Mutants of a nanobody designed against ribonuclease P protein

The target is the protein component of ribonuclease P from Bacteriovoracales.

Target sequence: MSANDFNYLKSKSHFLKNRWLKVYFKVSQKESVNSIVNKSRVGISASKKVGKANIRNICKRTIRESFRLHDVRNCGQDILVIVSPFLFKSFQTKDEGREQLQQAINSIFNQIALKSKNQ

Starting nanobody, numbered sequentially along the chain: QVQLQESGGGLVQAGGSLRLSCTYSGQGYVFLAAGWFRQAPGKERETVATITYSGKTIQYADAVKGRFTISRDNAKDTVYLEMNSLKPEDTAVYYCASSDIIPLGKGVDNWGQGTQVTVSS

Predicted structure:
């Protein structure tokens, strides 16, 4: 997802959130996505405040894996996931943080998928 | 700001049924877990039922298994507790709760104001 796509999503999108994530999403406006497959795209913003590079990579891998396995990938949505800088500071171990992240993103992906079916 | 609003409490005779609803409001907020708790006079607040956002993980207190059903409708931002075969021992204030941490027992982030359920013999 490009820097222009990132700014586009933040300025004109629906959002969902919990303590760990803020997620912007909007129906993809690219014609090829709408005309071929209702494919979604996901971008991930994990700033240096989230943690060191290994922590940021855990976030990206966890979110990408959840996206790959979730029906939301077929909902025609452009999705931007912003990770809270407090996520890994709130737990004793990296594994705990990763598990909470997985639950948090799956809950939001479920709601995005539900909202897209009702449109 | 997230607010939880319970409804559906009241007075019912033993053997009767009630359905409690908990609707949450807050711009775009998605909880990881929700549940119902209750507190009878002179007793500590206790867990009645919990449910994850997906609905796939549900837990009940032993005292209510087979009689109560928790469910959620994520399109309506609502959690339900269907209470059947009510007993006088079920008399309590019932509270809706939500959390962004799983399991729910590790901490409740939001409580409702409570709704009274009274079961007469």
């Amino acid at each position: 997802m490009s820097a222009n796509d990132f700014n586009y999503l933040k300025s004109k999108s629906h959002f969902l959130k919990n303590r760990w994530l803020k997620v912007y999403f909007k129906v993809s406006q690219k014609e090829s996505v709408n005309s071929i497959v209702n494919k979604s795209r996901v971008g991930i913003s994990a700033s240096k405040k989230v943690g060191k590079a290994n922590i940021r990579n855990i976030c990206k891998r966890t979110i990408r894996e959840s996206f790959r396995l979730h029906d939301v990938r077929n909902c025609g949505q452009d999705i931007l996931v912003i990770v809270s800088p407090f996520l890994f500071k709130s737990f004793q171990t990296k594994d705990e943080g990763r598990e909470q992240l997985q639950q948090a993103i799956n809950s939001i992906f479920n709601q995005i998928a539900l909202k897209s079916k009702n449109q | 700001q997230v607010q939880l609003q319970e409804s559906g409490g009241g007075l019912v005779q033993a053997g009767g049924s009630l359905r409690l609803s908990c609707t949450y409001s807050g711009q775009g907020y998605v909880f990881l877990a929700a549940g119902w708790f209750r507190q009878a006079p002179g007793k500590e607040r206790e867990t009645v039922a919990t449910i994850t956002y997906s609905g796939k993980t549900i837990q009940y207190a032993d005292a209510v298994k087979g009689r109560f059903t928790i469910s959620r409708d994520n399109a309506k931002d609502t959690v339900y507790l269907e209470m059947n075969s009510l007993k006088p021992e079920d008399t309590a204030v019932y509270y809706c709760a939500s959390s962004d941490i799983i399991p729910l027992g590790k901490g409740v982030d939001n409580w409702g104001q409570g709704t009274q359920v009274t079961v007469s013999s």

However plausible they appear, all structures and binding effects described here are computed, not measured.

1. The first mutant carries Y29->R in CDR1, where the tyrosine lies against target K17 and N18 and hydrogen-bonds to the backbone of R19. It is strongly disfavored by the calculation, and the starting nanobody remains the working design. No reliable binding mode emerges, perhaps because target K17 and R19 repel the added positive charge.

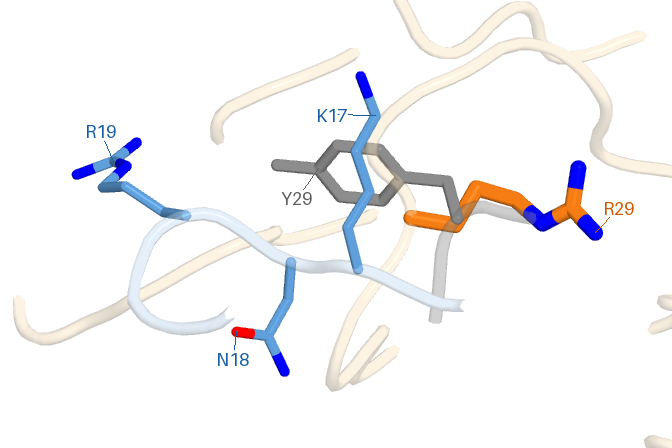
Y29->R overlaid on the earlier pose near target K17, N18 and R19, with the old side chain gray, the new one orange and target residues blue. Only one of the repeated predictions is pictured each time, with dashes for its possible hydrogen bonds; some don't hold up in repeat predictions, and the text doesn't count them.

2. In CDR3, I101->Y replaces an isoleucine that contacts only target R19. The modelled interface improves, and this mutant becomes the working design. The tyrosine keeps R19 and also reaches target W20 and F91, so its ring probably suits this aromatic patch. Elsewhere, the backbone of framework N74 loses a hydrogen bond to target Q111.

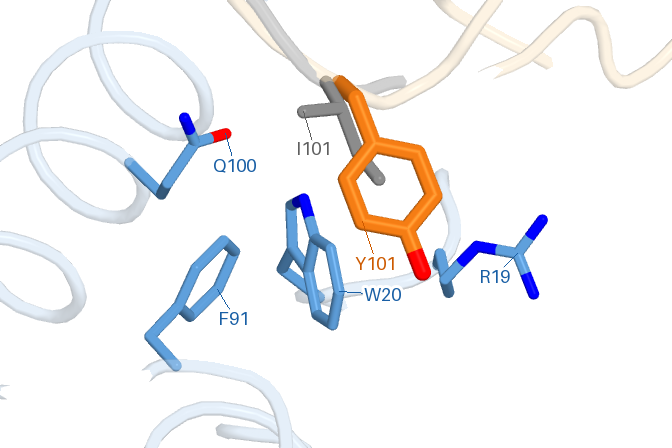
I101->Y with target R19, W20, F91 and Q100.

3. G28->R alters a CDR1 glycine whose backbone hydrogen-bonds to that of target K17. The mutant comes out far behind in the prediction and is dropped. It cannot be placed with confidence, possibly because pairing so closely with the target strand leaves no room for a side chain.

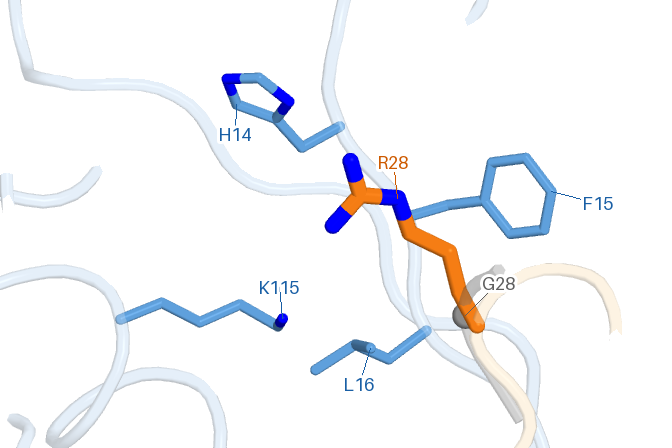
G28->R with target H14, F15, L16 and K115.

4. G28->F and V30->T are made together in CDR1. Both original residues pair with the backbone of target K17, and the valine also bonds through its backbone to N18 while nestling among L16, S107, I108 and Q111. The predicted effect is strongly negative, and neither mutation is kept. The complex is left uncertain; bulk at 28, a hydroxyl in the partly hydrophobic site at 30, or both could be responsible.

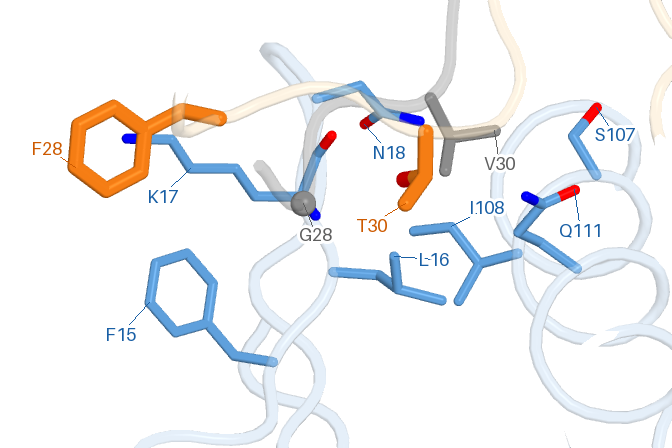
G28->F and V30->T overlaid on the earlier pose near target L16, K17, S107 and I108.

5. Y101->L exchanges the tyrosine resting against target R19, W20 and F91 for an aliphatic residue. This is expected to hurt, so tyrosine stays. Leucine touches the same residues, and the contacts alone do not explain the difference, although a flat ring may fit them more closely.

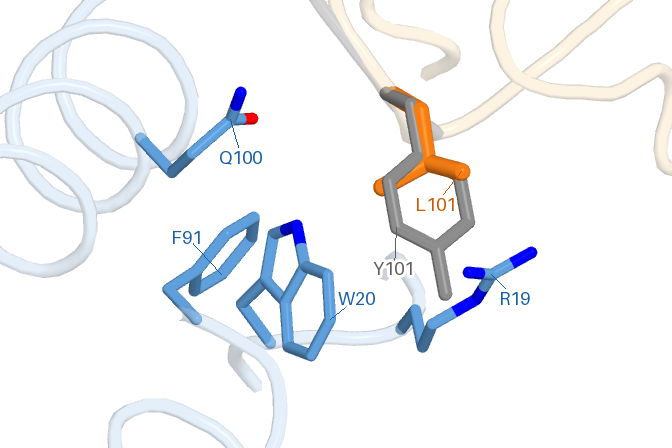
Y101->L with target R19, W20 and F91.

6. V30->P changes the valine that joins the target strand at L16 to N18 and touches the helix at S107, I108 and Q111. The calculation heavily disfavors the mutant, which is discarded. No dependable pose is found. Proline lacks an amide hydrogen and restricts the backbone, which probably disrupts the pairing with target K17.

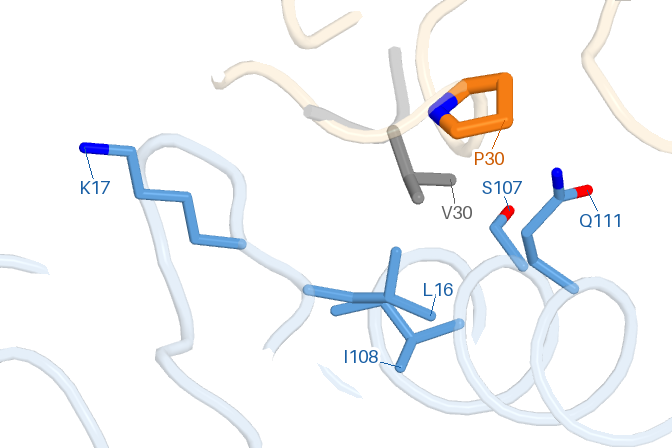
V30->P overlaid on the earlier pose near target L16, K17, I108 and Q111.

7. With Y101->Q, a flexible polar side chain replaces the ring that meets target R19, W20 and F91. The modelled interface deteriorates, and the working design is unchanged. Glutamine retains only W20, while nanobody L32 loses touch with target N18. An amide seems to cover the aromatic patch less well.

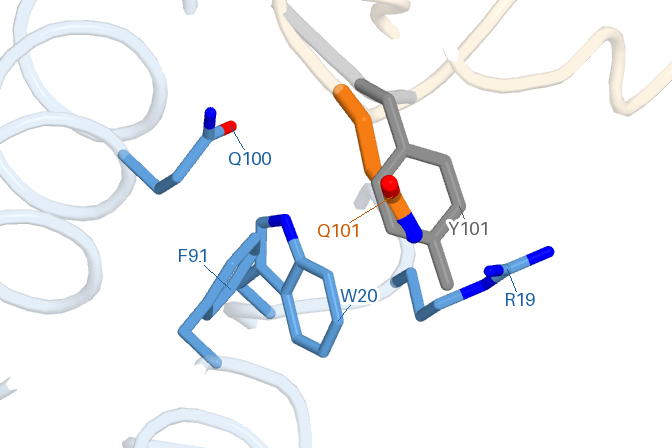
Y101->Q with target R19, W20 and F91.

8. Y29->H puts a smaller ring in place of the tyrosine that contacts target K17 and N18 and bonds to the R19 backbone. The mutant comes out ahead in the prediction and becomes the working design. Histidine touches only N18, so the contacts do not account for the gain. Taken with the arginine mutant, this suggests a preference for a compact, largely uncharged ring.

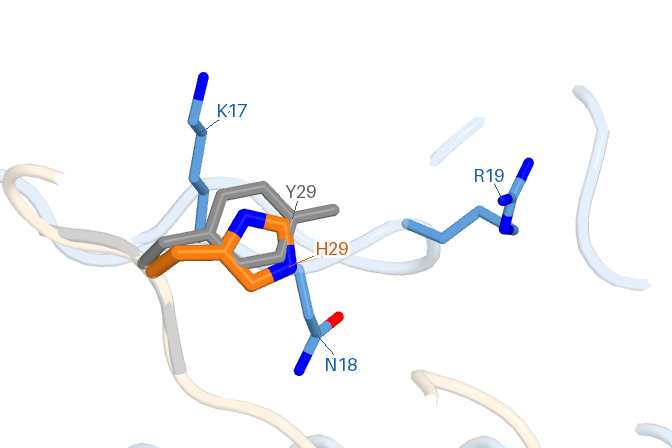
Y29->H with target K17, N18 and R19.

9. Two CDR3 mutations, Y101->N and D109->L, remove the ring beside target R19, W20 and F91 and the aspartate that forms a salt bridge with R19. The pair is expected to hurt greatly and is not retained. The nanobody has no well-defined placement. Both mutations take a partner away from R19, but their shares in the loss cannot be separated.

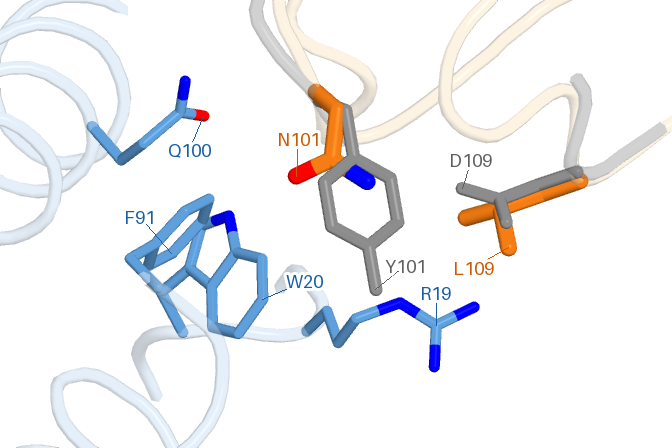
Y101->N and D109->L overlaid on the earlier pose near target R19, W20 and F91.

10. F31->P in CDR1 is combined with Y53->W in CDR2. The phenylalanine only grazes target S107, whereas the tyrosine lies along S107, N110 and Q111 and hydrogen-bonds to Q111. The predicted effect is positive, and both mutations enter the working design. The P31 backbone now hydrogen-bonds to target S107, W53 contacts only S107, and nanobody L32 gains target W20. Proline may steady CDR1, though neither mutation can be credited alone.

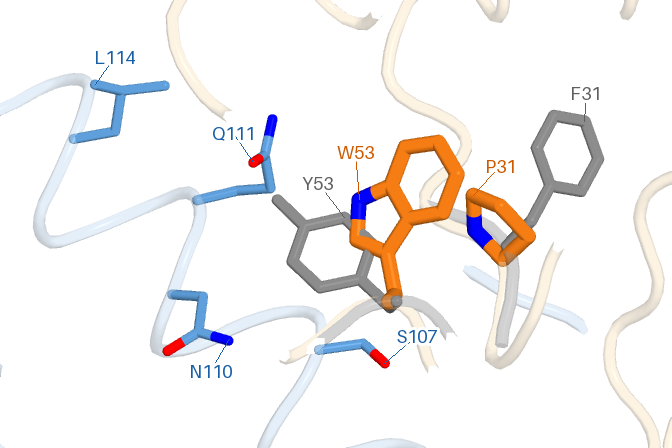
F31->P and Y53->W with target S107, N110, Q111 and L114.

11. L32->V shortens a CDR1 leucine seated among target N18, W20, Q103 and A104, while T52->H enlarges a CDR2 threonine that merely brushes Q103. The modelled interface deteriorates sharply, and both are set aside. V32 and H52 make only glancing contact with target F91 and S90, respectively. Nanobody V30 loses target I108 and its bond to N18, and W53 leaves S107. The nanobody appears to have shifted, and either mutation could be the cause.

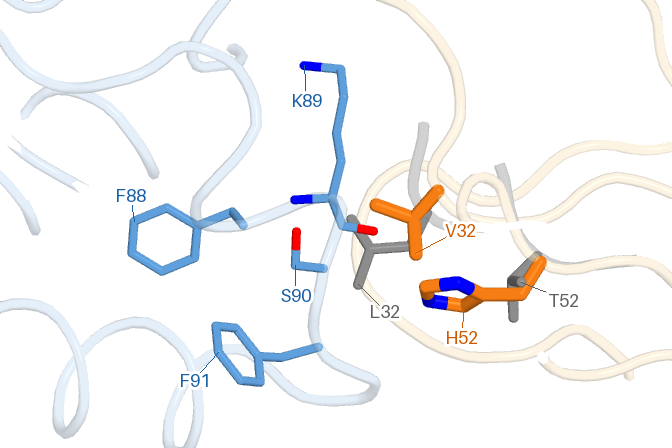
L32->V and T52->H, with the earlier nanobody overlaid on the new pose, near target F88, K89, S90 and F91.

12. In CDR2, S54->R replaces a serine that scarcely reaches target N110. The mutant falls far behind in the prediction, so serine is kept. No trustworthy complex results, which so slight an original contact does not explain. A long cationic side chain may be unwelcome on this generally basic target.

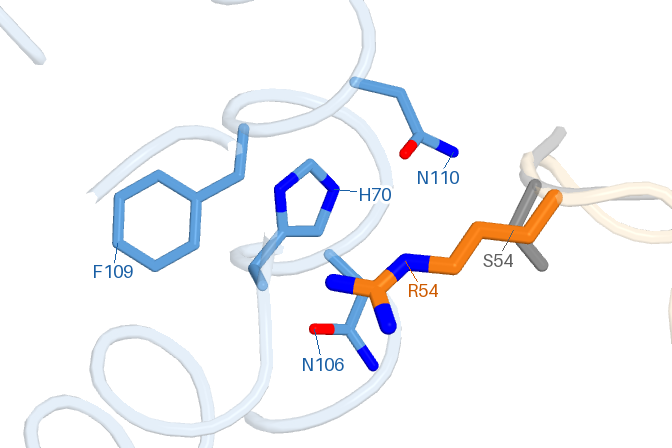
S54->R overlaid on the earlier pose near target H70, N106, F109 and N110.

13. I102->P affects a CDR3 isoleucine that leans on target Q103 and hydrogen-bonds through its backbone to Q100. It is strongly disfavored by the calculation and goes no further. Proline keeps Q103 but loses the hydrogen bond. The backbone of nanobody D100 now bonds to target Q100, and P31 loses its bond to S107. The constrained residue probably reshapes the loop, with effects that reach CDR1.

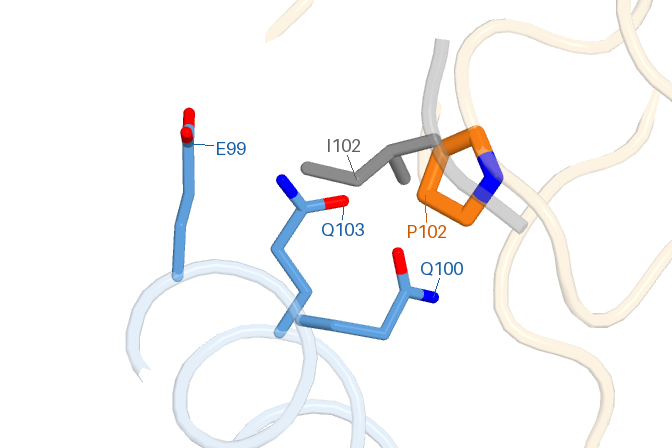
I102->P with target E99, Q100 and Q103.

14. D100->P removes a CDR3 aspartate that contacts target N18 and R19, hydrogen-bonds to the R19 backbone and uses its own backbone to bond with W20. A large negative effect is predicted, and aspartate stays. The pose becomes uncertain, plausibly because proline both removes the carboxylate and constrains a backbone engaged with the target loop.

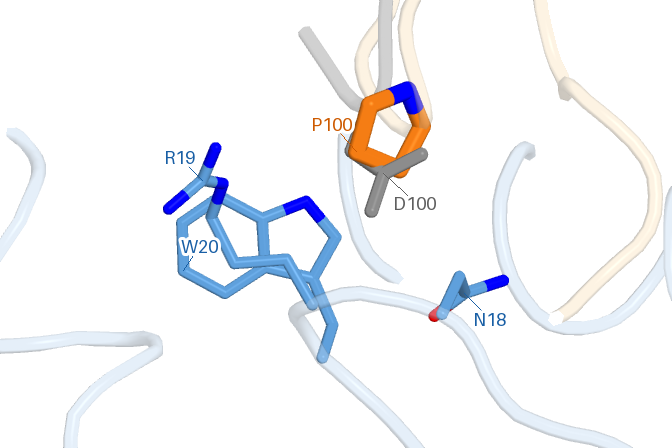
D100->P overlaid on the earlier pose near target N18, R19 and W20.

15. G28->S adds a small side chain to the glycine paired with the backbone of target K17. This is expected to hurt severely, and the working design keeps glycine. As with arginine, no credible binding mode is obtained. Since even serine is poorly tolerated, the position may require the minimal size or unusual backbone angles of glycine.

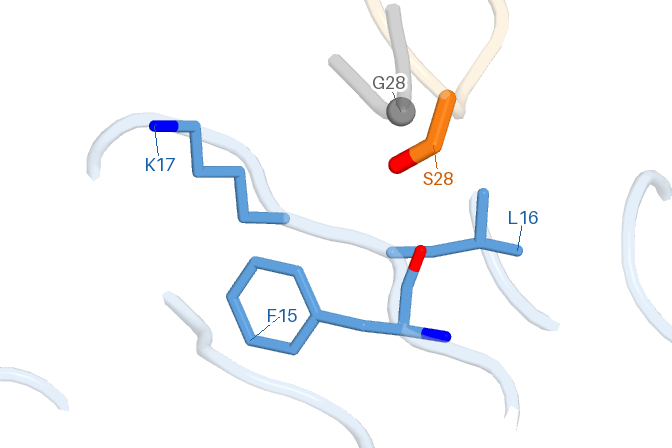
G28->S overlaid on the earlier pose near target F15, L16 and K17.

16. Y101->W enlarges the ring that sits against target R19, W20 and F91. The mutant comes out well behind in the prediction, by a large margin, and is not adopted. The nanobody takes a different pose, with W101 against target L9, R41, D78, I79 and L80. The indole may be too large for the original site, so aromatic character alone seems insufficient.

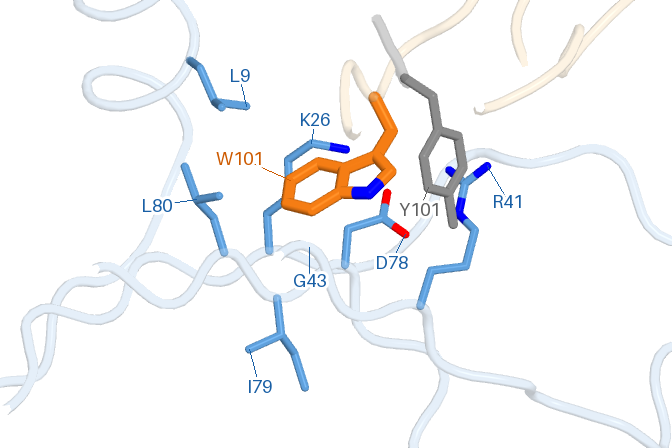
Y101->W, with the earlier nanobody overlaid on the new pose, near target L9, R41, D78, I79 and L80.

The best design overall carries Y29->H, F31->P, Y53->W and I101->Y. It comes out far ahead of the starting nanobody in the prediction, and its interface is modelled with confidence.

Final sequence: QVQLQESGGGLVQAGGSLRLSCTYSGQGHVPLAAGWFRQAPGKERETVATITWSGKTIQYADAVKGRFTISRDNAKDTVYLEMNSLKPEDTAVYYCASSDYIPLGKGVDNWGQGTQVTVSS

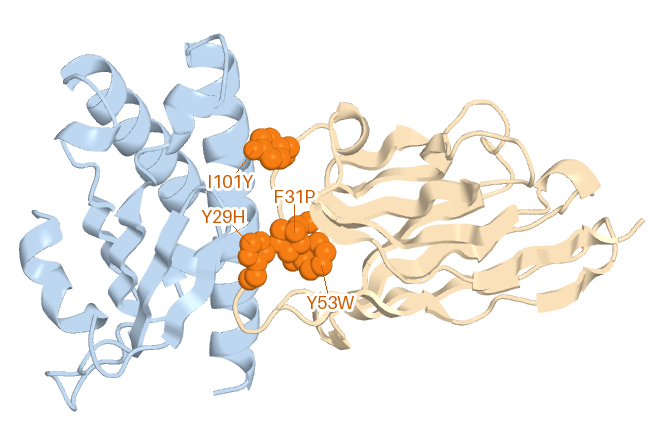
The whole final complex, with the target pale blue, the nanobody pale orange and side chains that differ from the start as orange spheres.

Against this target, the predictions favor a CDR1 that pairs with the backbone of target K17, with glycine at 28, histidine at 29 and valine at 30 reaching toward target L16 and I108. Nanobody L32 spans target N18, W20, Q103 and A104, although its replacement was never examined alone. P31 and W53, both beside target S107, are favored as a pair.

In CDR3, the predictions favor tyrosine at 101 against target R19, W20 and F91, over isoleucine, leucine, glutamine or tryptophan. The preferred design also keeps aspartates at 100 and 109 around target R19, and an isoleucine at 102 whose backbone bonds to target Q100. The calculations argue against the side chains tried in place of glycine at 28, against arginine at 29 or 54, and against proline at 30, 100 or 102, where the original backbone already hydrogen-bonds to the target.